# Editing a minibinder against a PadR domain

The target is the transcription regulator PadR N-terminal domain-containing protein from Candidatus Izimaplasma.

Target sequence: MKQFTKQIKKGLLELVILKLLNDEDLYGYSLIQKVKEKSNNSLDIKDGTLYPILYRLEDSNMIESYWEQIDTTRSKPRKYYKITDNGKTGLNDMLDEYLEISKGINLILNSEVNNNDL

Starting minibinder: GAIERVEAALREVWRLQEEMRRVWYKLYDPYLEDEWEEPAEREAEENPLVALIVAYYREVGEPEEAYARALEQLEEAERALEELLEELEEAAA

Computed backbone of the complex, before any changes:
Amino acid sequence: MKQFTKQIKKGLLELVILKLLNDEDLYGYSLIQKVKEKSNNSLDIKDGTLYPILYRLEDSNMIESYWEQIDTTRSKPRKYYKITDNGKTGLNDMLDEYLEISKGINLILNSEVNNNDL
Amino acid sequence: GAIERVEAALREVWRLQEEMRRVWYKLYDPYLEDEWEEPAEREAEENPLVALIVAYYREVGEPEEAYARALEQLEEAERALEELLEELEEAAA
Repeated sequence: MKQFTKQIKKGLLELVILKLLNDEDLYGYSLIQKVKEKSNNSLDIKDGTLYPILYRLEDSNMIESYWEQIDTTRSKPRKYYKITDNGKTGLNDMLDEYLEISKGINLILNSEVNNNDL
Repeated sequence: GAIERVEAALREVWRLQEEMRRVWYKLYDPYLEDEWEEPAEREAEENPLVALIVAYYREVGEPEEAYARALEQLEEAERALEELLEELEEAAA
């Protein structure tokens, strides 16, 4: 992973994961696939990055987990993650903060270099 | 019987995979890498999953790669047990 790309992802992957879980309950592999698919391959999360985020969100009560009801003698049970009401509130707050900061950043990045001073 | 013992071993491997992800969360912030090594070495004396990660870290010098290799060992055990279960079920059919 490029160093700047890693820095950009810091903190934003929680927002992304909460947004995806607000749309549907997902398990670990499906989360990885959805992040890649919905970002048009711009984001690629590994197991070692995904699960610390999920456990941090679970420890803060923004998501919860449950096991798929299956016959355990035949297949591996899937652990699904579900956004909580607290998580929905947190998602809305994080989204508002992100949009405001992004708007400010874009004002600077789109500002014109004053060529008349050269 | 044999099938039941392999199924129990699979459930234990799945439990260990989950535990490895949880210990990794407690030891490592992928965006802040400082101080992971000393706590991990202390925990390794009491937790074999952490000991496995530390052993790989001593080989590769990179914590995320060490974790990936440690988790891969559990995934290899899972695949071997799944293969064995398939063989046992075919023999019983």

Nothing here comes from a binding measurement; every structure and every effect is a computed prediction.

1. Does R21W/L71M raise, lower or preserve predicted binding to the target? It lowers it sharply. In the starting design, which is the parent sequence, Arg21 in helix 1 forms a salt bridge with the target's Asp47 and lies against its Tyr51. The binder's Leu71, in helix 4, also touches that aspartate. Tryptophan is bulky and uncharged, so losing the salt bridge is a plausible cause. However, the variant cannot be placed on the target with confidence, and the two edits cannot be separated.

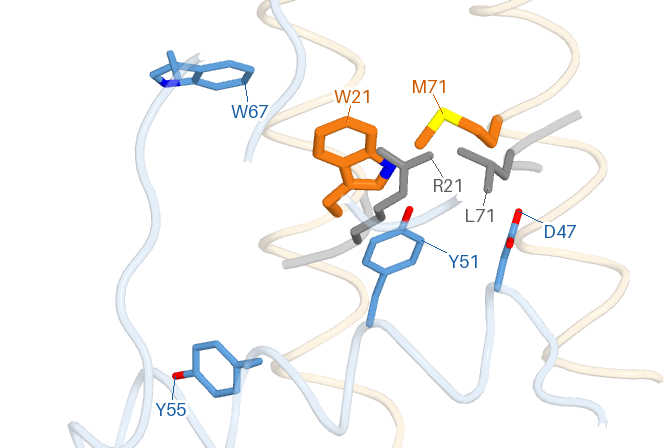
R21W/L71M is shown near the target's Asp47, Tyr51, Tyr55 and Trp67, with old side chains in gray, new ones in orange and target residues in blue. In every panel, a dashed line is a polar contact in that particular model; the text counts only contacts that most of the models share.

2. Suppose E18V/R21S is introduced. Is binding predicted to drop? Yes, and by a lot. The binder's Glu18, in helix 1, hydrogen bonds to the target's Tyr55 and pairs with its Lys79. Valine can do neither, and serine at binder position 21 is too short and lacks the charge to stand in for arginine. No reliable pose emerges, perhaps because both charge pairs go at once.

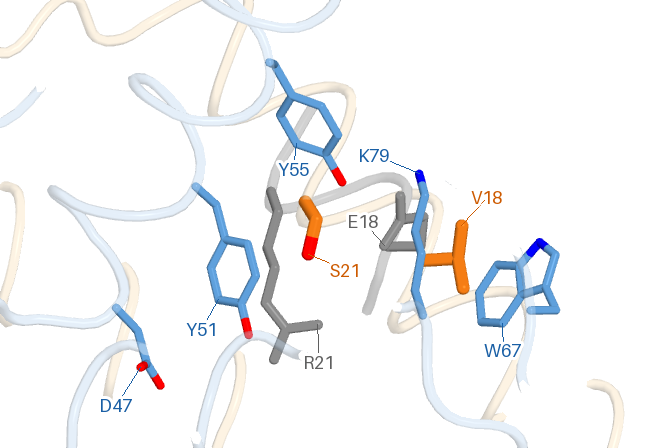
E18V/R21S is shown with the target's Asp47, Tyr51, Tyr55, Trp67 and Lys79.

3. What does E7T/Y25D do to affinity for the target? It is predicted to lower it. Both positions are in the binder's helix 1. Glu7 only grazes the target's Thr73, whereas Tyr25 rests on the target's Pro52, Tyr55, Arg56 and Asp59 and hydrogen bonds to that aspartate. Y25D removes the ring and could put a negative charge beside the target's own. That makes it the likelier cause, though the edits come together and the variant's pose is uncertain.

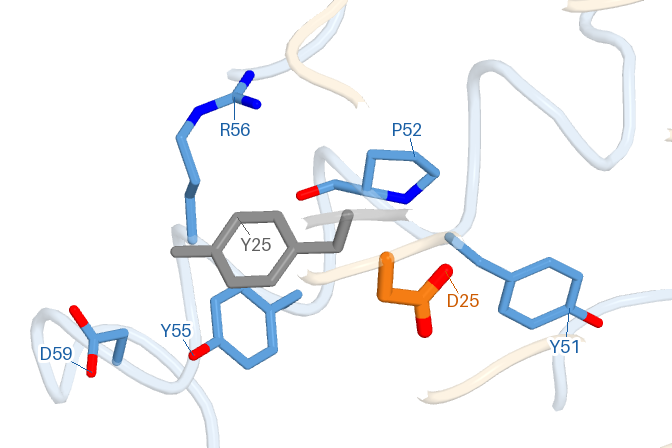
Y25D is shown with the target's Tyr51, Pro52, Tyr55, Arg56 and Asp59.

4. Does E18D/E62D reduce predicted binding? Yes, it reduces it. Each edit keeps the negative charge but shortens the side chain by one carbon. The binder's Glu62 sits in a loop with no lasting target contact, so suspicion falls on its Glu18, where aspartate may fall short of the target's Tyr55 and Lys79. There is no dependable pose in which to check this.

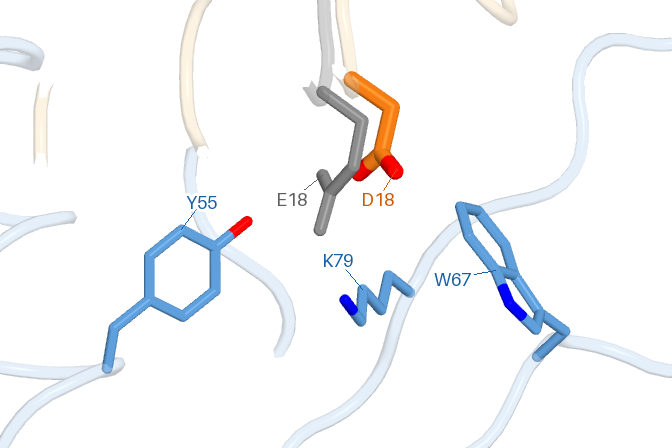
E18D is shown with the target's Tyr55, Trp67 and Lys79.

5. If the binder carries E7M, how does it fare against the parent sequence? It is predicted to bind better. Where Glu7 in helix 1 merely brushes the target's Thr73, methionine settles against Arg74 in the same target loop. The binder's Arg11 also gains a hydrogen bond to the backbone of the target's Thr73. A flexible, nonpolar side chain probably suits the long carbon stem of the target's arginine. This variant becomes the parent sequence.

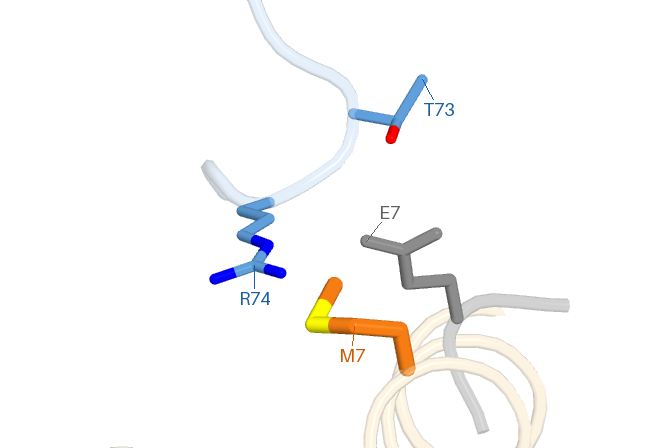
E7M is shown with the target's Thr73 and Arg74.

6. What happens to binding with E90A? It is predicted to stay put. Position 90 lies near the end of the binder's helix 4, and neither glutamate nor alanine makes steady contact with the target from there. Alanine is also comfortable in a helix, so there is little reason for a change. The edit is not carried forward.

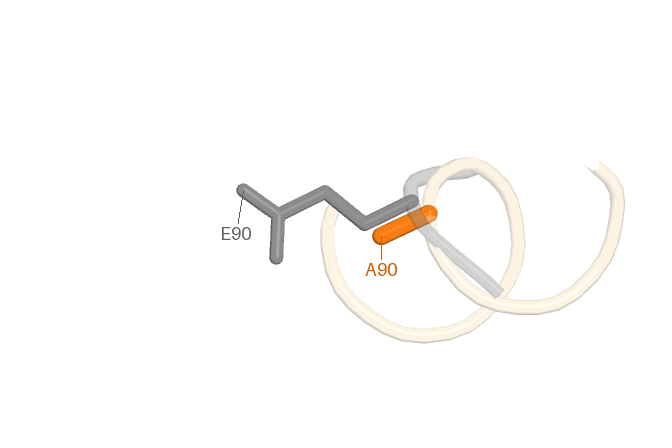
E90A is shown with no target residue close enough to be drawn.

7. Is L71F expected to raise, lower or preserve binding? It roughly preserves it. Leu71 in the binder's helix 4 touches the target's Asp47, but phenylalanine keeps no steady contact. Elsewhere, the binder's Tyr31 picks up the target's Gly11. The leucine contact may be worth little, as is plausible for a nonpolar group beside a charged one, or the new contact may offset it. The parent sequence keeps leucine.

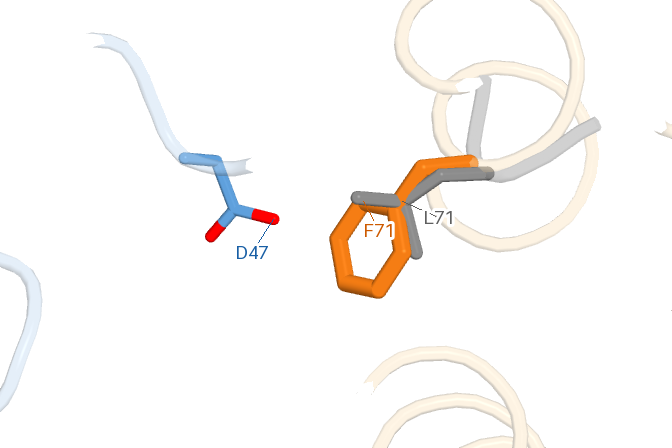
L71F is shown with the target's Asp47.

8. Assume Q17E/E90A is introduced. Is binding predicted to drop? No, it stays about level. Gln17 in the binder's helix 1 hydrogen bonds to the target's Lys76, and glutamate turns this into a salt bridge, while binder position 90 still makes no steady contact. The added charge brings no clear benefit, possibly because water competes for it or because the binder's Glu78 already offers that lysine a partner. Neither edit is kept.

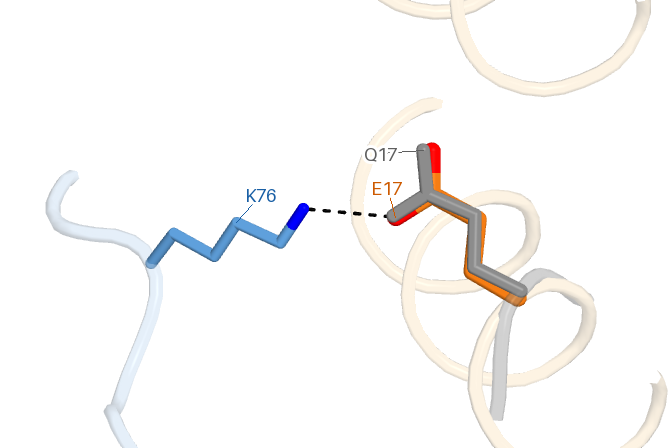
Q17E is shown with the target's Lys76.

9. What does W14N/E64Q do to predicted affinity? It lowers it greatly. Trp14 in the binder's helix 1 spreads its rings over Ser75, Lys76 and Pro77 of the target loop, a surface that small, polar asparagine could hardly cover. The binder's Glu64, in helix 4, has no steady target contact in this parent sequence. Losing the tryptophan is therefore the more natural explanation, but it is not isolated here, and the variant has no trustworthy pose.

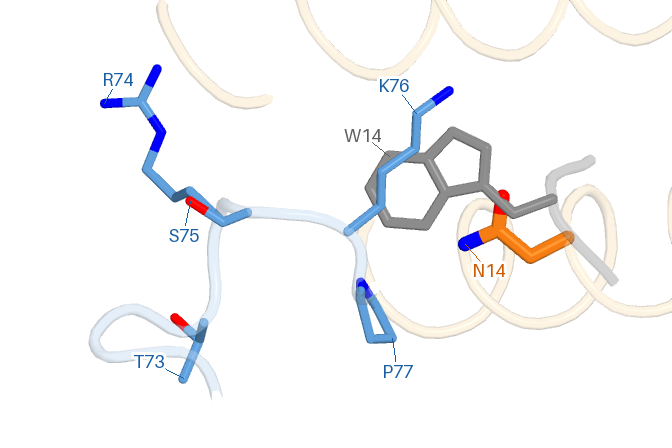
W14N is shown with the target's Thr73, Arg74, Ser75, Lys76 and Pro77.

10. Does Y31F/E43L reduce binding? No, it is predicted to increase it greatly. In the parent sequence, Tyr31 in helix 1 hydrogen bonds to the backbone of the target's Lys10 and touches that lysine and the target's Arg56. Phenylalanine, lacking the hydroxyl, lies against the target's Lys6 instead, and the binder's Tyr28 gains contact with the target's Pro52. Position 43, in the binder's helix 2, has no steady target contact before or after. This end of helix 1 may now sit more comfortably, but leucine could also help by stabilizing the binder, so neither edit gets sole credit. Both join E7M in the new parent sequence.

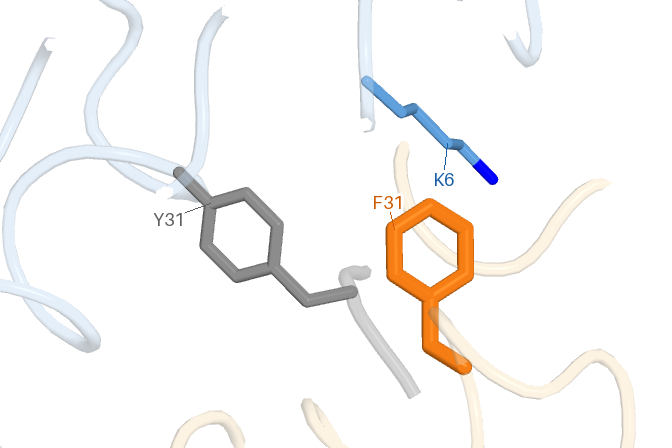
Y31F is shown with the target's Lys6, with the old binder laid onto the new pose.

11. Were the binder to carry W14F, how would it compare with the parent sequence? Its predicted binding is far worse. Phenylalanine keeps an aromatic ring at this helix 1 position, yet the variant no longer docks convincingly. Since this is the only edit, it suggests that covering the target's Ser75, Lys76 and Pro77 takes tryptophan's larger double ring. That reading also fits the result with asparagine.

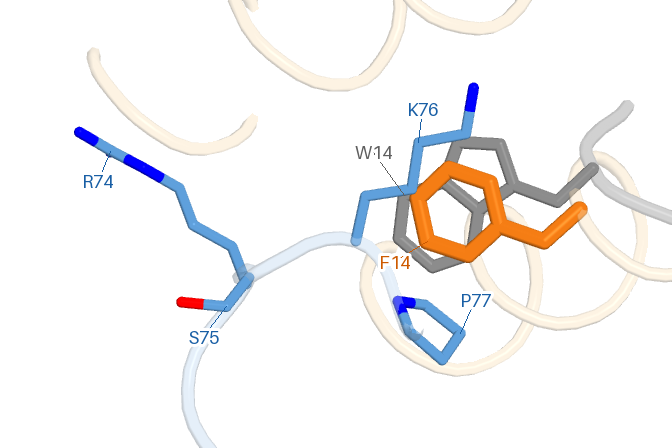
W14F is shown with the target's Arg74, Ser75, Lys76 and Pro77.

12. What happens to predicted binding if E89Y is introduced? It stays about where it is. Glu89, late in the binder's helix 4, forms a salt bridge with the target's Arg74 in the current parent sequence. Tyrosine hydrogen bonds to the same arginine and lies against it. Arginine can partner either an acid or an aromatic ring, and here the trade appears even. The glutamate stays.

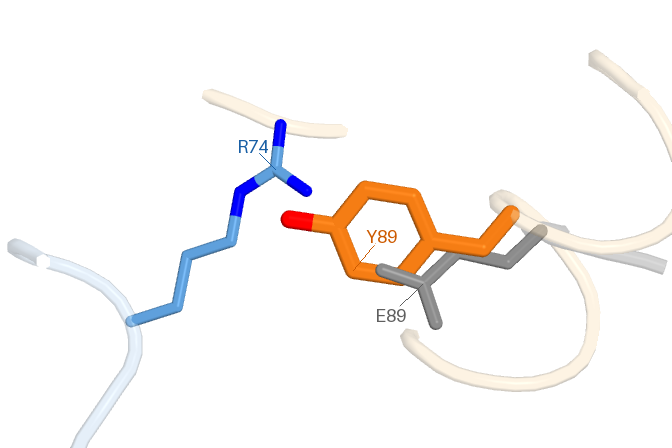
E89Y is shown with the target's Arg74.

13. Does Y28A raise, lower or preserve binding? It is predicted to lower it. Tyr28 in the binder's helix 1 rests on the target's Pro52. Alanine still touches the proline, and the binder's Tyr25 adds contact with the target's Asp59, so no lost partner accounts for the decline. A methyl group probably covers the proline less well than an aromatic ring does. The parent sequence is unchanged.

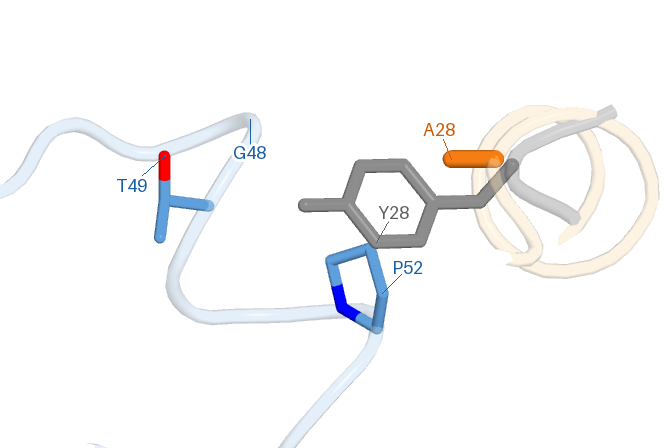
Y28A is shown with the target's Gly48, Thr49 and Pro52.

14. Suppose M7E/A77I is introduced. Is binding predicted to drop? Yes, steeply. The restored glutamate in the binder's helix 1 still touches the target's Arg74, and position 77 in the binder's helix 4 has no steady target contact as either residue. Farther away, the binder's Tyr28 leaves the target's Pro52, its Pro30 moves onto that proline, and its Phe31 meets the target's Lys10. These shifts do not readily explain so large a loss. Giving up methionine probably contributes, given the result for E7M alone, but the bulkier isoleucine may also disturb the binder's fold.

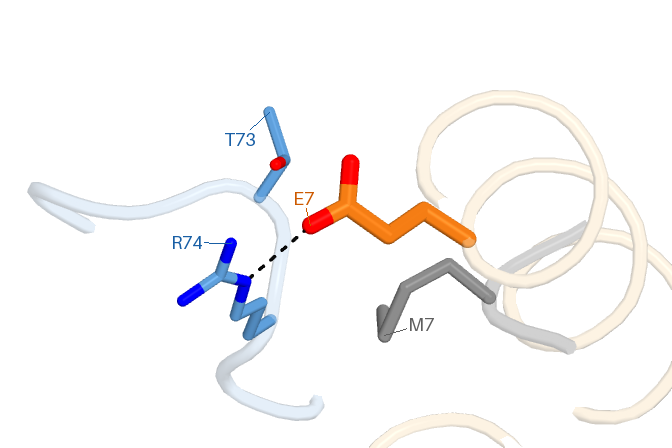
M7E is shown with the target's Thr73 and Arg74.

15. What does R22I do to affinity? It is predicted to lower it markedly. In the parent sequence, Arg22 in helix 1 lies against the target's Tyr55 and forms a salt bridge with its Glu58, although it is also near the target's positively charged Lys79. Isoleucine makes no steady contact. The binder's Arg21 and Tyr28 also lose the target's Tyr55 and Pro52, respectively, while the binder's Pro30 and Phe31 find new contacts. The arginine's attractions apparently outweigh any repulsion from the lysine, so it stays.

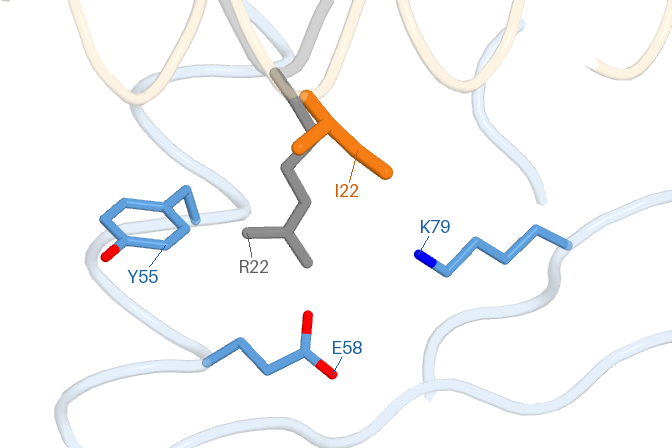
R22I is shown with the target's Tyr55, Glu58 and Lys79.

16. Does R21Y reduce predicted binding? Yes, severely. The parent sequence's Arg21, in helix 1, lies along the target's Asp47, Tyr51 and Tyr55 and forms a salt bridge with the aspartate. Tyrosine offers a ring but no positive charge, and no credible pose is found. This single edit agrees with the paired variants carrying tryptophan or serine here: the site seems to need a long, positively charged side chain.

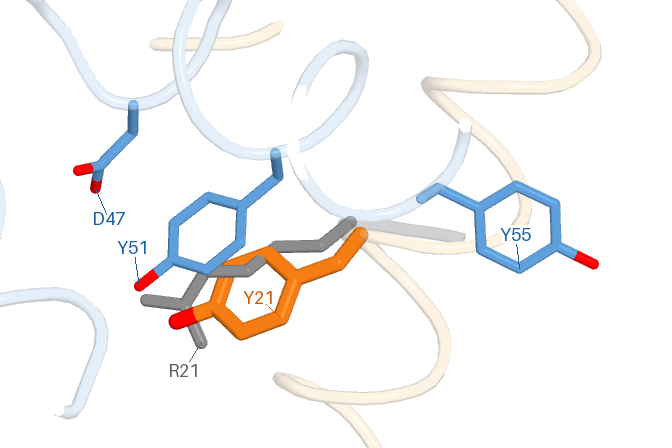
R21Y is shown with the target's Asp47, Tyr51 and Tyr55.

17. With Y25F/E64V, how does the binder fare against the parent sequence? It is expected to bind far less well. Phenylalanine in helix 1 lacks the hydroxyl with which the binder's Tyr25 bonds to the target's Asp59. The binder's Glu64, in helix 4, hydrogen bonds to the target's Thr49 in this parent sequence, and valine's side chain cannot. Either loss could matter, and with two edits and an unresolved pose, their shares are unknown.

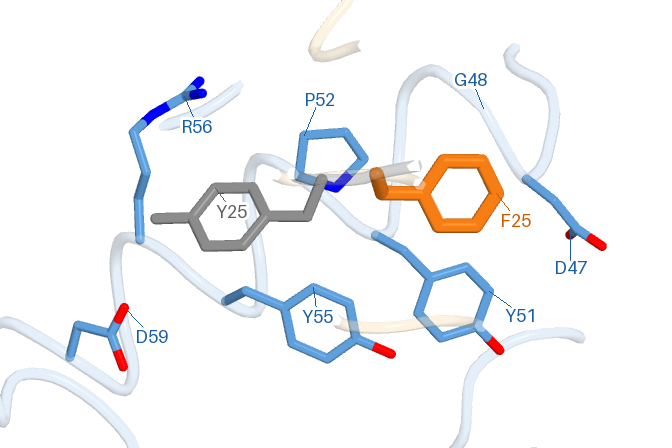
Y25F is shown with the target's Asp47, Gly48, Tyr51, Pro52, Tyr55, Arg56 and Asp59.

18. What happens to binding with Y25L? It is predicted to decrease greatly. Leucine in the binder's helix 1 still touches the target's Pro52 and Tyr55, but it loses tyrosine's contact with the target's Arg56 and the hydrogen bond to its Asp59. The binder's Arg21 and Arg22 both come away from the target's Tyr55, and new contacts from the binder's Pro30 and Phe31 do not compensate. Taken with the aspartate and phenylalanine variants, this suggests that the position needs both ring and hydroxyl. The edit is not kept.

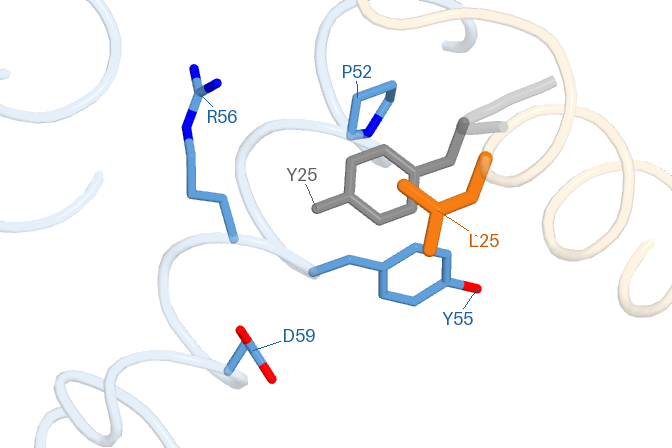
Y25L is shown with the target's Pro52, Tyr55, Arg56 and Asp59.

The best design overall is variant 10, which carries E7M/Y31F/E43L. It has a confidently modelled interface and is predicted to bind far better than the starting design.

Final minibinder: GAIERVMAALREVWRLQEEMRRVWYKLYDPFLEDEWEEPAERLAEENPLVALIVAYYREVGEPEEAYARALEQLEEAERALEELLEELEEAAA

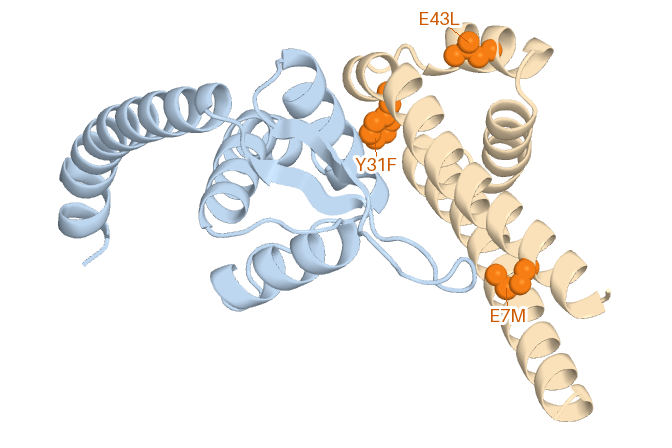
The whole final complex is shown with the target in pale blue, the binder in pale orange and the side chains that differ from the start as orange spheres.

What does this target want from a binder? The predictions favor an interface carried mainly by the binder's helix 1. Toward the target loop, they favor flexible, nonpolar Met7 against the target's Arg74 and the full double ring of Trp14 over the target's Ser75, Lys76 and Pro77. In the middle, they favor long charged side chains: the binder's Arg21 for the target's Asp47, its Arg22 for the target's Glu58 and, on evidence from paired edits only, its Glu18 for the target's Lys79.

Farther along, they favor aromatic rings from the binder's Tyr25 and Tyr28 around the target's Pro52, with the Tyr25 hydroxyl reaching the target's Asp59. The binder's Phe31, against the target's Lys6, is favored together with its Leu43. The binder's Trp24 and Tyr67 also meet the target around Gly48, but no variant tests them.

The predictions argue against shrinking the rings at binder positions 14, 25 and 28, or replacing either central arginine with an uncharged residue. Binder positions 17, 71, 89 and 90 tolerate the edits tried, but none of those edits brings a clear predicted gain.